Target, a putative pterin-4-alpha-carbinolamine dehydratase from Flavobacteriaceae (possibly one domain of it): MTKLDHAQIENLLQELDGWTYANGSIQKSFIFKDFKEAFSIMTRIAFEAEQQNHHPNWENVYNQLTIKLNTHDVGGITQNDFDLATAIEDITSKG

Starting design, a 91-residue minibinder: GKSKEEKIEELAEEFLEAVLNGVNYEKFPGFEIAAAVYELFKQKPTPEQLRQAIEALEEILEEVDPKLKMPIAVAKAAIKVLKEKLEELEQ

Computed backbone of the complex, before any changes:
Amino acid sequence: MTKLDHAQIENLLQELDGWTYANGSIQKSFIFKDFKEAFSIMTRIAFEAEQQNHHPNWENVYNQLTIKLNTHDVGGITQNDFDLATAIEDITSKG
Amino acid sequence: GKSKEEKIEELAEEFLEAVLNGVNYEKFPGFEIAAAVYELFKQKPTPEQLRQAIEALEEILEEVDPKLKMPIAVAKAAIKVLKEKLEELEQ
């Protein structure tokens, strides 16, 4: 598990739509159609995080979800953060 | 004596209750599910939102890897808590 440098992070962010890097995390905010869609997506992400053994930080208010990812063990961003972000994009885009 | 399954269920229920009371256990299996329920309760959910949350959890439980025993137990505990809250609001 290798901490990514800034250039590596920027390259991988080019492959994700709407994700930004700040304050040691990559993050994206989502707005869903309604509460049911937001909650359903959150539960799907929760089980994906268990499958990958890599976990997001998030905040939800009604139909809005903000997700922040980092790897505490290395104090930064790793490929695991991008793997989970990619899975989150797959989960949210199939809705 | 309690079975291993019953012990897992009791631990999941205790964990969920702790998270709903504001204790942060980010590394406990199923934390994100507990956190989602916590966020819902902060928003003062309507009976319809509670039903929708129950349905979402029931749907995902049909699809998940059964080896994820503790996260599954937390999701089942969450359904129980949501149903209790729904019953409370409809009294």
């Amino acid at each position: 598990m290798t901490k990514l440098d800034h250039a590596q992070i920027e390259n991988l962010l080019q492959e994700l739509d709407g994700w930004t890097y700040a304050n040691g995390s990559i993050q994206k905010s989502f707005i869903f159609k309604d509460f049911k869609e937001a909650f359903s997506i959150m539960t799907r992400i929760a089980f994906e995080a268990e499958q990958q053994n890599h976990h997001p930080n998030w905040e939800n208010v009604y139909n809005q979800l903000t997700i922040k990812l980092n790897t505490h063990d290395v104090g930064g961003i790793t490929q695991n953060d991008f793997d989970l972000a990619t899975a989150i994009e797959d989960i949210t885009s199939k809705g | 004596g309690k079975s291993k399954e019953e012990k897992i269920e009791e631990l999941a229920e205790e964990f969920l209750e702790a998270v709903l009371n504001g204790v942060n256990y980010e590394k406990f299996p199923g934390f994100e599910i507990a956190a989602a329920v916590y966020e819902l309760f902060k928003q003062k959910p309507t009976p319809e939102q509670l039903r929708q949350a129950i349905e979402a959890l029931e749907e995902i439980l049909e699809e998940v890897d059964p080896k994820l025993k503790m996260p599954i137990a937390v999701a089942k505990a969450a359904i129980k808590v949501l149903k209790e809250k729904l019953e409370e609001l409809e009294q």

The site combined a helical face of the target, carrying Phe35, Lys36, Phe39, Arg44, Phe47 and Glu50, with the neighbouring loop and strand from His55 to Tyr62. The binder's second helix lay across both parts, while its third helix followed the helical face. All structures and outcomes described here came from computer predictions assessed at the interface, and none was measured.

Each mutant was made from the baseline, the best design up to that point, and compared with it. Edits always refer to binder residues.

Ile60Trp, in the third helix, was predicted to be severely damaging. The isoleucine had packed against the target's Arg44 and Phe47, whereas the tryptophan mutant could not be placed on the target with confidence. The indole ring was probably too bulky for this space.

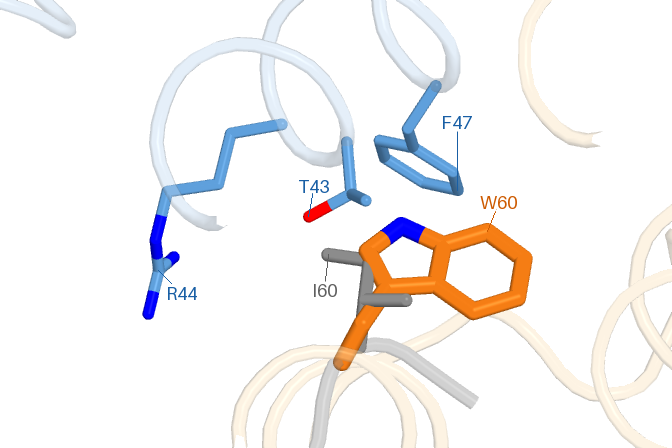
Ile60Trp beside target Thr43, Arg44 and Phe47, with the old side chain in gray, the new one in orange and target residues in blue. The close-ups each come from a single predicted structure, whose polar contacts are dashed; a bond that most other predictions lack is treated as absent in the text.

Gln43Glu, in the second helix, reduced predicted binding. The glutamine had hydrogen-bonded to target Asn60 and to the backbone of Asn60 and Tyr62, and had rested against Val61. Glutamate kept no stable contact. Its shape is similar, but its carboxylate cannot donate hydrogen bonds, which suggested that the neutral amide mattered.

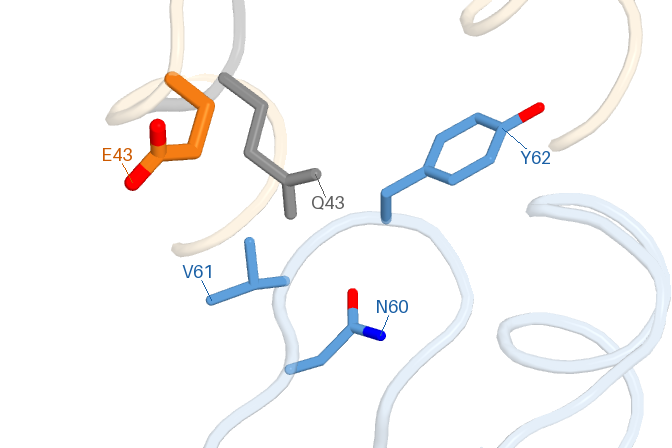
Gln43Glu with target Asn60, Val61 and Tyr62.

Glu26Asp left predicted binding unchanged. This loop glutamate had only grazed the target's Asn57, so little was lost when the shorter aspartate made no lasting contact.

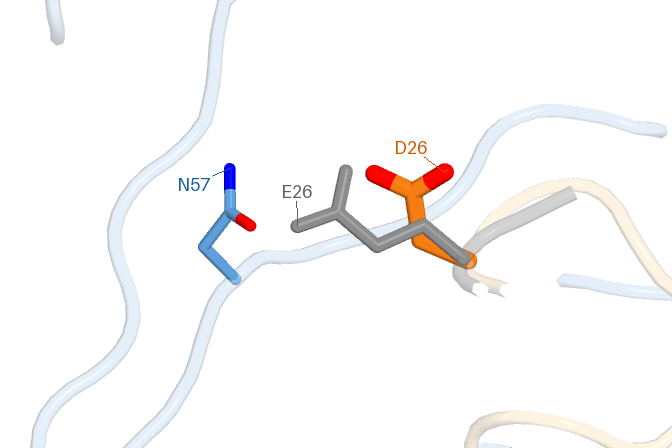
Glu26Asp near target Asn57.

With Ile60Tyr, predicted binding fell sharply. Tyrosine packed against target Arg44 and Phe47 just as isoleucine had, so the contacts did not explain the drop. As with tryptophan, a large, flat ring may have fitted poorly.

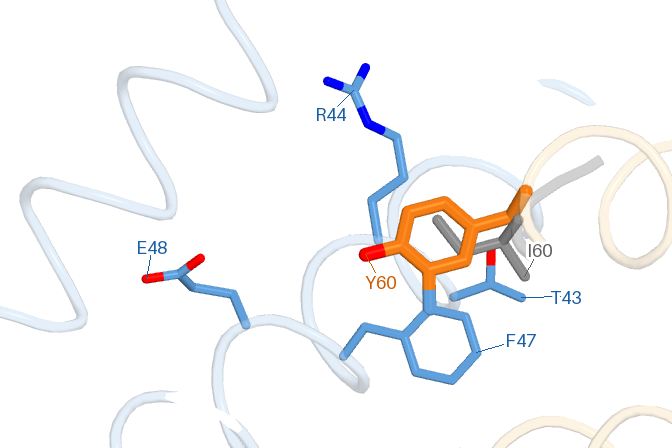
Ile60Tyr among target Thr43, Arg44, Phe47 and Glu48.

Gln49Met, in the third helix, was predicted to be advantageous. Glutamine had lain against the target's Phe35, and methionine reached both Phe35 and Tyr62. The binder's Leu40 also gained contact with target Phe39. A flexible, nonpolar side chain probably suited these aromatic rings better than an amide did. This mutant became the baseline.

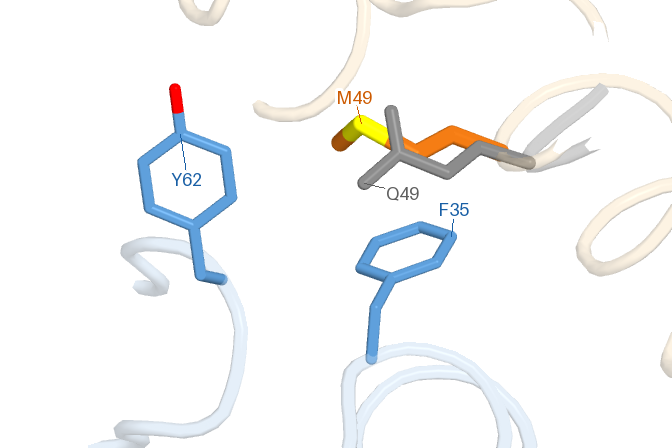
Gln49Met with target Phe35 and Tyr62.

Glu26Lys was predicted to be tolerated. Lysine formed a hydrogen bond with target Asn57, where glutamate had merely brushed Asn57 and His72. Neither the new bond nor the reversed charge made an evident difference, and the edit was not kept.

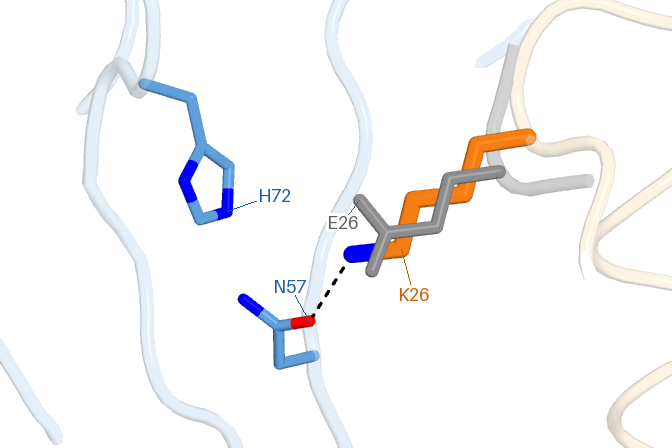
Glu26Lys near target Asn57 and His72.

Predicted binding was unchanged by Ala12Gly, in the first helix. Neither residue made a persistent contact with the target. Glycine tends to destabilize helices, but any such cost did not show at the interface.

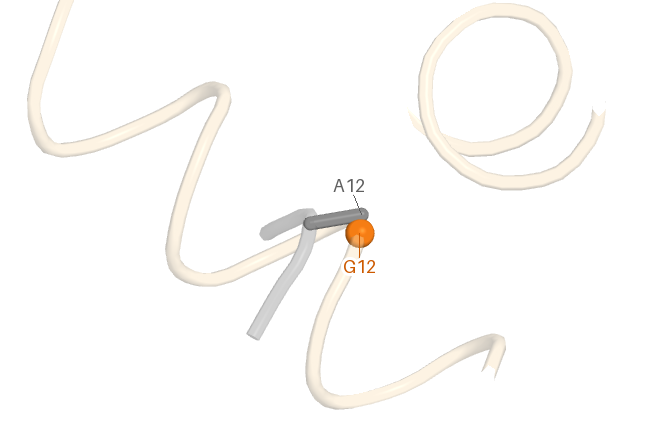
Ala12Gly, with no target residue close enough to be drawn.

Pro71Val, in the fourth helix, was predicted to be damaging. Valine retained proline's packing against target Phe47 and Glu50, but the surroundings shifted. The binder's Pro29 came against Glu50, its Gly30 lost a backbone hydrogen bond to that residue, and its Leu40 left target Phe39. A close approach of like charges between binder Glu32 and target Glu50 also disappeared. Proline's rigidity may have helped hold the nearby backbone in position.

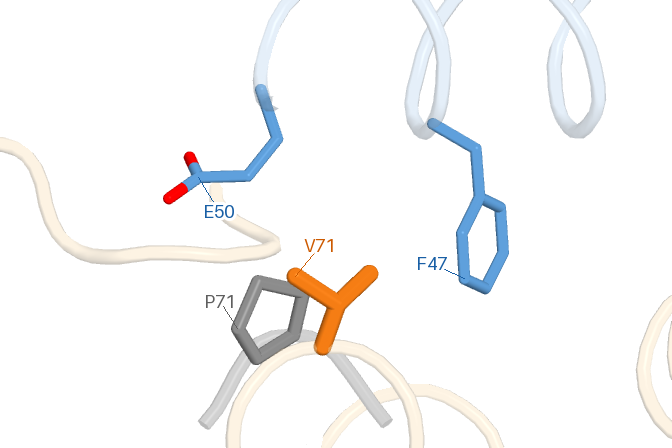
Pro71Val against target Phe47 and Glu50.

Combining Gln43Ile with Ile72Leu greatly reduced predicted binding. Isoleucine at 43 packed against target Tyr62 but could make none of glutamine's hydrogen bonds. Leucine at 72, in the fourth helix, rested on target Phe47, which its predecessor had scarcely reached. Elsewhere, binder Leu40 and Gln52 lost contact with target Phe39 and Phe35, respectively. The missing hydrogen bonds were a plausible cause, although the two edits were not separated.

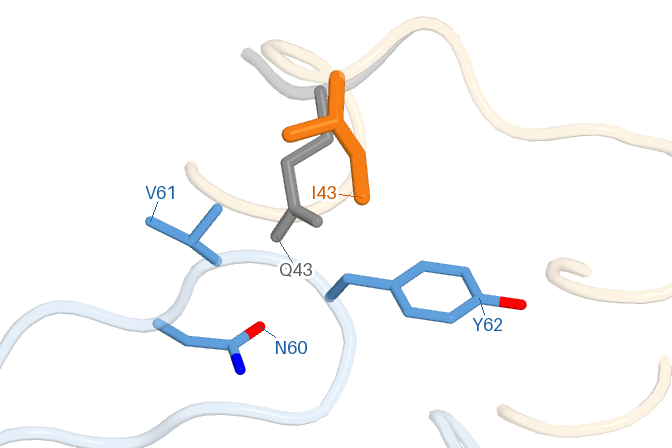
Gln43Ile with target Asn60, Val61 and Tyr62.

Glu55Arg, in the third helix, was predicted to be damaging. Glutamate had packed against the target's Lys36 and formed a salt bridge with it, while arginine had no stable contact. Placing a positive charge beside the lysine probably introduced repulsion.

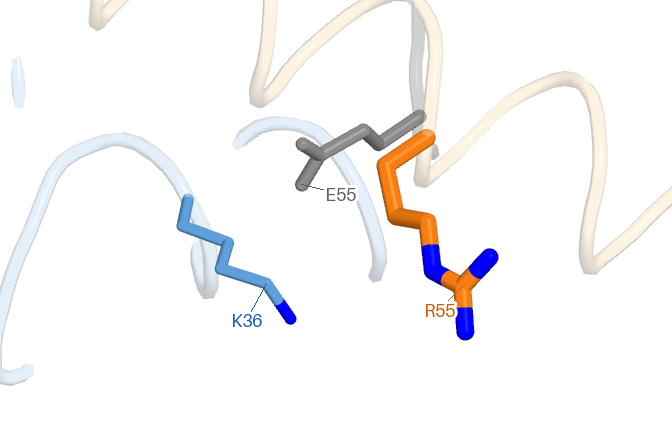
Glu55Arg near target Lys36.

Ile60Tyr, now on the baseline containing Met49, again reduced predicted binding, though less steeply. Tyrosine kept isoleucine's contact with target Phe47 but lost the one with Arg44, and binder Leu68 came to rest on Phe47. This too was consistent with a space poorly shaped for an aromatic ring.

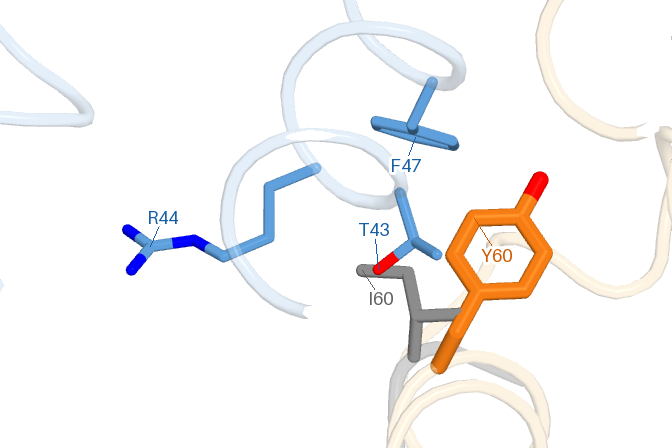
Ile60Tyr beside target Thr43, Arg44 and Phe47.

Glu32Ser, in the second helix, improved predicted binding. Glutamate had packed against target Ala46, His55, Pro56 and Trp58 and hydrogen-bonded to His55, but its charge sat close to that of target Glu50. Serine kept the hydrogen bond and the packing on Ala46 and Trp58, so the likely benefit was relief from repulsion. In addition, binder Glu26 gained a hydrogen bond to target His72, and binder Glu39 met target Glu59. The baseline now carried Met49 and Ser32.

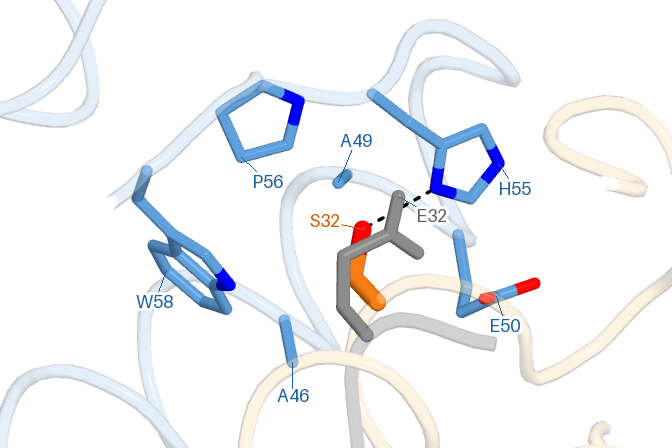
Glu32Ser among target Ala46, Ala49, Glu50, His55, Pro56 and Trp58.

Leu40His together with Met49Gln was predicted to be highly damaging. Histidine, in the second helix, still touched target Phe35 and Phe39, but put a polar ring where leucine had offered hydrocarbon. The return to glutamine at 49 kept target Phe35 and gave up Tyr62. Binder Ser32 and Ala36 lost their packing on target Trp58 and Phe39, respectively, although Ser32 and Ile33 made new contacts around target Glu50. Undoing the earlier methionine gain probably contributed, and the histidine's share remained unknown.

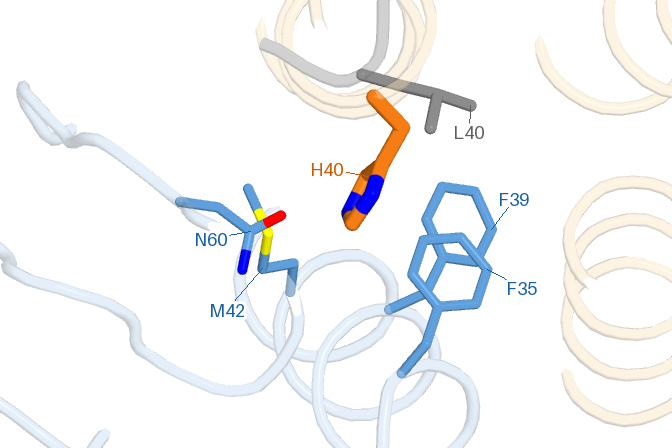
Leu40His with target Phe35, Phe39, Met42 and Asn60.

Predicted binding was reduced by Gln43Lys. Lysine only skimmed target Asn60 and Val61, and glutamine's hydrogen bonds to Asn60 and the Tyr62 backbone were gone. Binder Ser32 and Leu40 also lost packing contacts, while binder Leu68 gained one with target Gln51. Acidic, nonpolar and basic replacements had all failed to reproduce these bonds, suggesting a need for an amide that can both donate and accept them.

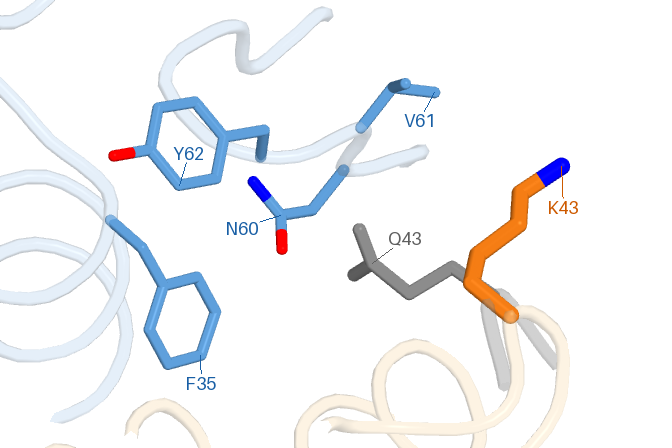
Gln43Lys with target Phe35, Asn60, Val61 and Tyr62.

Phe31Tyr, in the second helix, was predicted to be tolerated. Phenylalanine had hydrogen-bonded to target Glu50 through its backbone, and tyrosine made only marginal contact there. The added hydroxyl found no partner on the target, and the baseline stayed as it was.

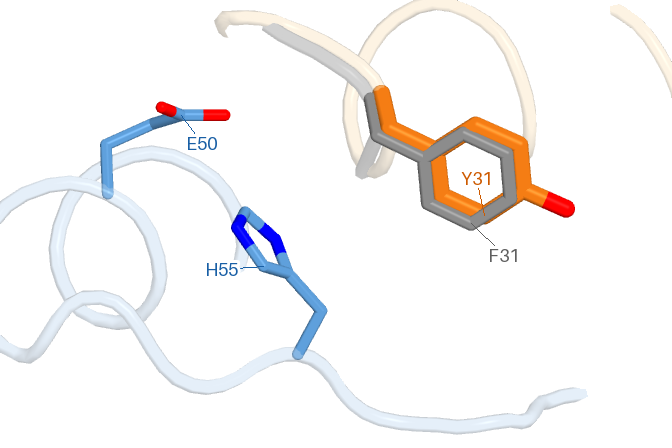
Phe31Tyr near target Glu50 and His55.

Glu55Gln left predicted binding unchanged, even though the salt bridge with target Lys36 gave way to a glancing contact. The bridge therefore seemed dispensable, and the earlier cost of arginine more likely came from its positive charge or size. The baseline kept glutamate.

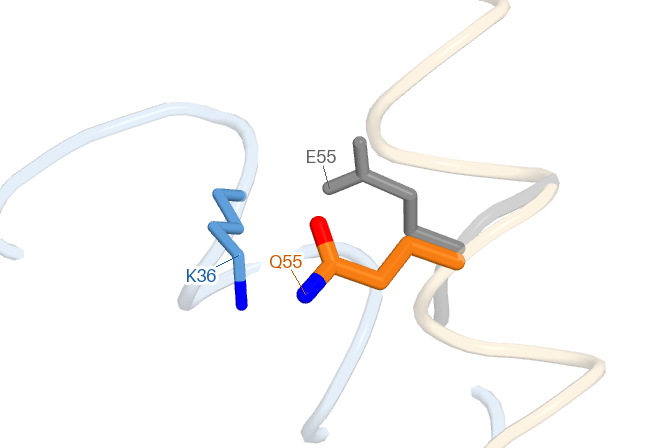
Glu55Gln near target Lys36.

The pair Ala35Ser and Ala56Ile was predicted to be advantageous. In the second helix, serine hydrogen-bonded to target Trp58, which alanine had hardly touched. In the third, isoleucine extended alanine's packing on target Phe39 and Ser40 to Lys36 and Thr43, apparently filling spare room. Binder Ser32 gained a backbone hydrogen bond to target Glu50, and binder Ile33 and Glu39 reached target Ala46 and Met42, respectively. The binder gave up the Glu55 salt bridge, along with the packing of Ser32 on target Trp58 and of Ala36 on target Phe39. Neither edit was tried alone, so the credit belonged to the pair, and both were kept.

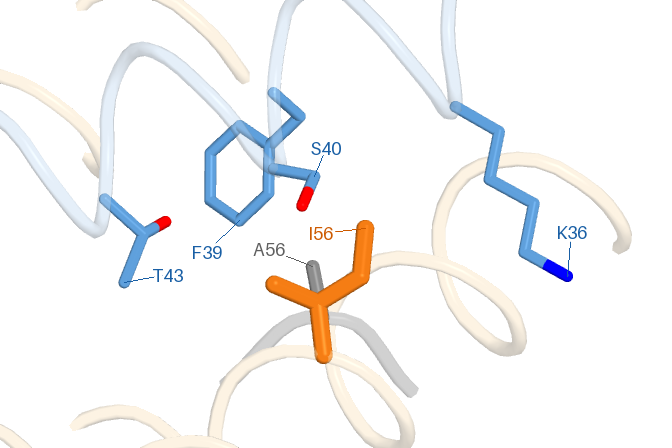
Ala56Ile against target Lys36, Phe39, Ser40 and Thr43.

The best design overall carried Glu32Ser, Ala35Ser, Gln49Met and Ala56Ile. Its predicted binding was greatly improved over the starting design, and its interface was modelled with confidence.

Final design: GKSKEEKIEELAEEFLEAVLNGVNYEKFPGFSIASAVYELFKQKPTPEMLRQAIEILEEILEEVDPKLKMPIAVAKAAIKVLKEKLEELEQ

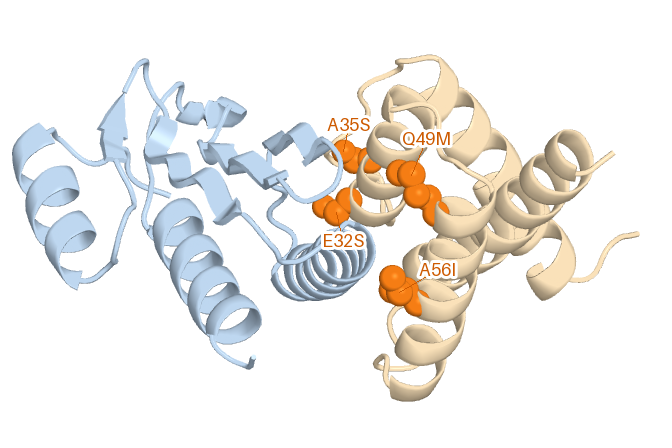
The whole final complex, with the target in pale blue, the binder in pale orange and the side chains that differ from the start as orange spheres.

Along the target's helical face, the predictions favored nonpolar, nonaromatic side chains on the binder. Met49 and Leu40 covered target Phe35, with Leu40 and Ile56 against Phe39. Ile33 and Ile60 covered target Phe47, and Pro71 sat against Glu50. Size mattered locally: position 56 accepted growth from alanine to isoleucine, alongside Ser35, whereas aromatic rings at 60 were disfavored.

At the target's loop and strand, the predictions favored neutral hydrogen-bonding groups. These were the binder's Gln43 amide for Asn60 and the Tyr62 backbone, and its small Ser32 for His55, with Ser35 reaching Trp58 as part of the paired edit. The binder's backbone at 30 to 32 also bonded to target Glu50. Binder positions 12, 26 and 31 tolerated the replacements tried, and 55 could be acidic or neutral. Besides rings at 60, the choices to avoid were replacing Gln43 or Pro71, placing an acid at 32 near target Glu50, and placing arginine at 55 near target Lys36.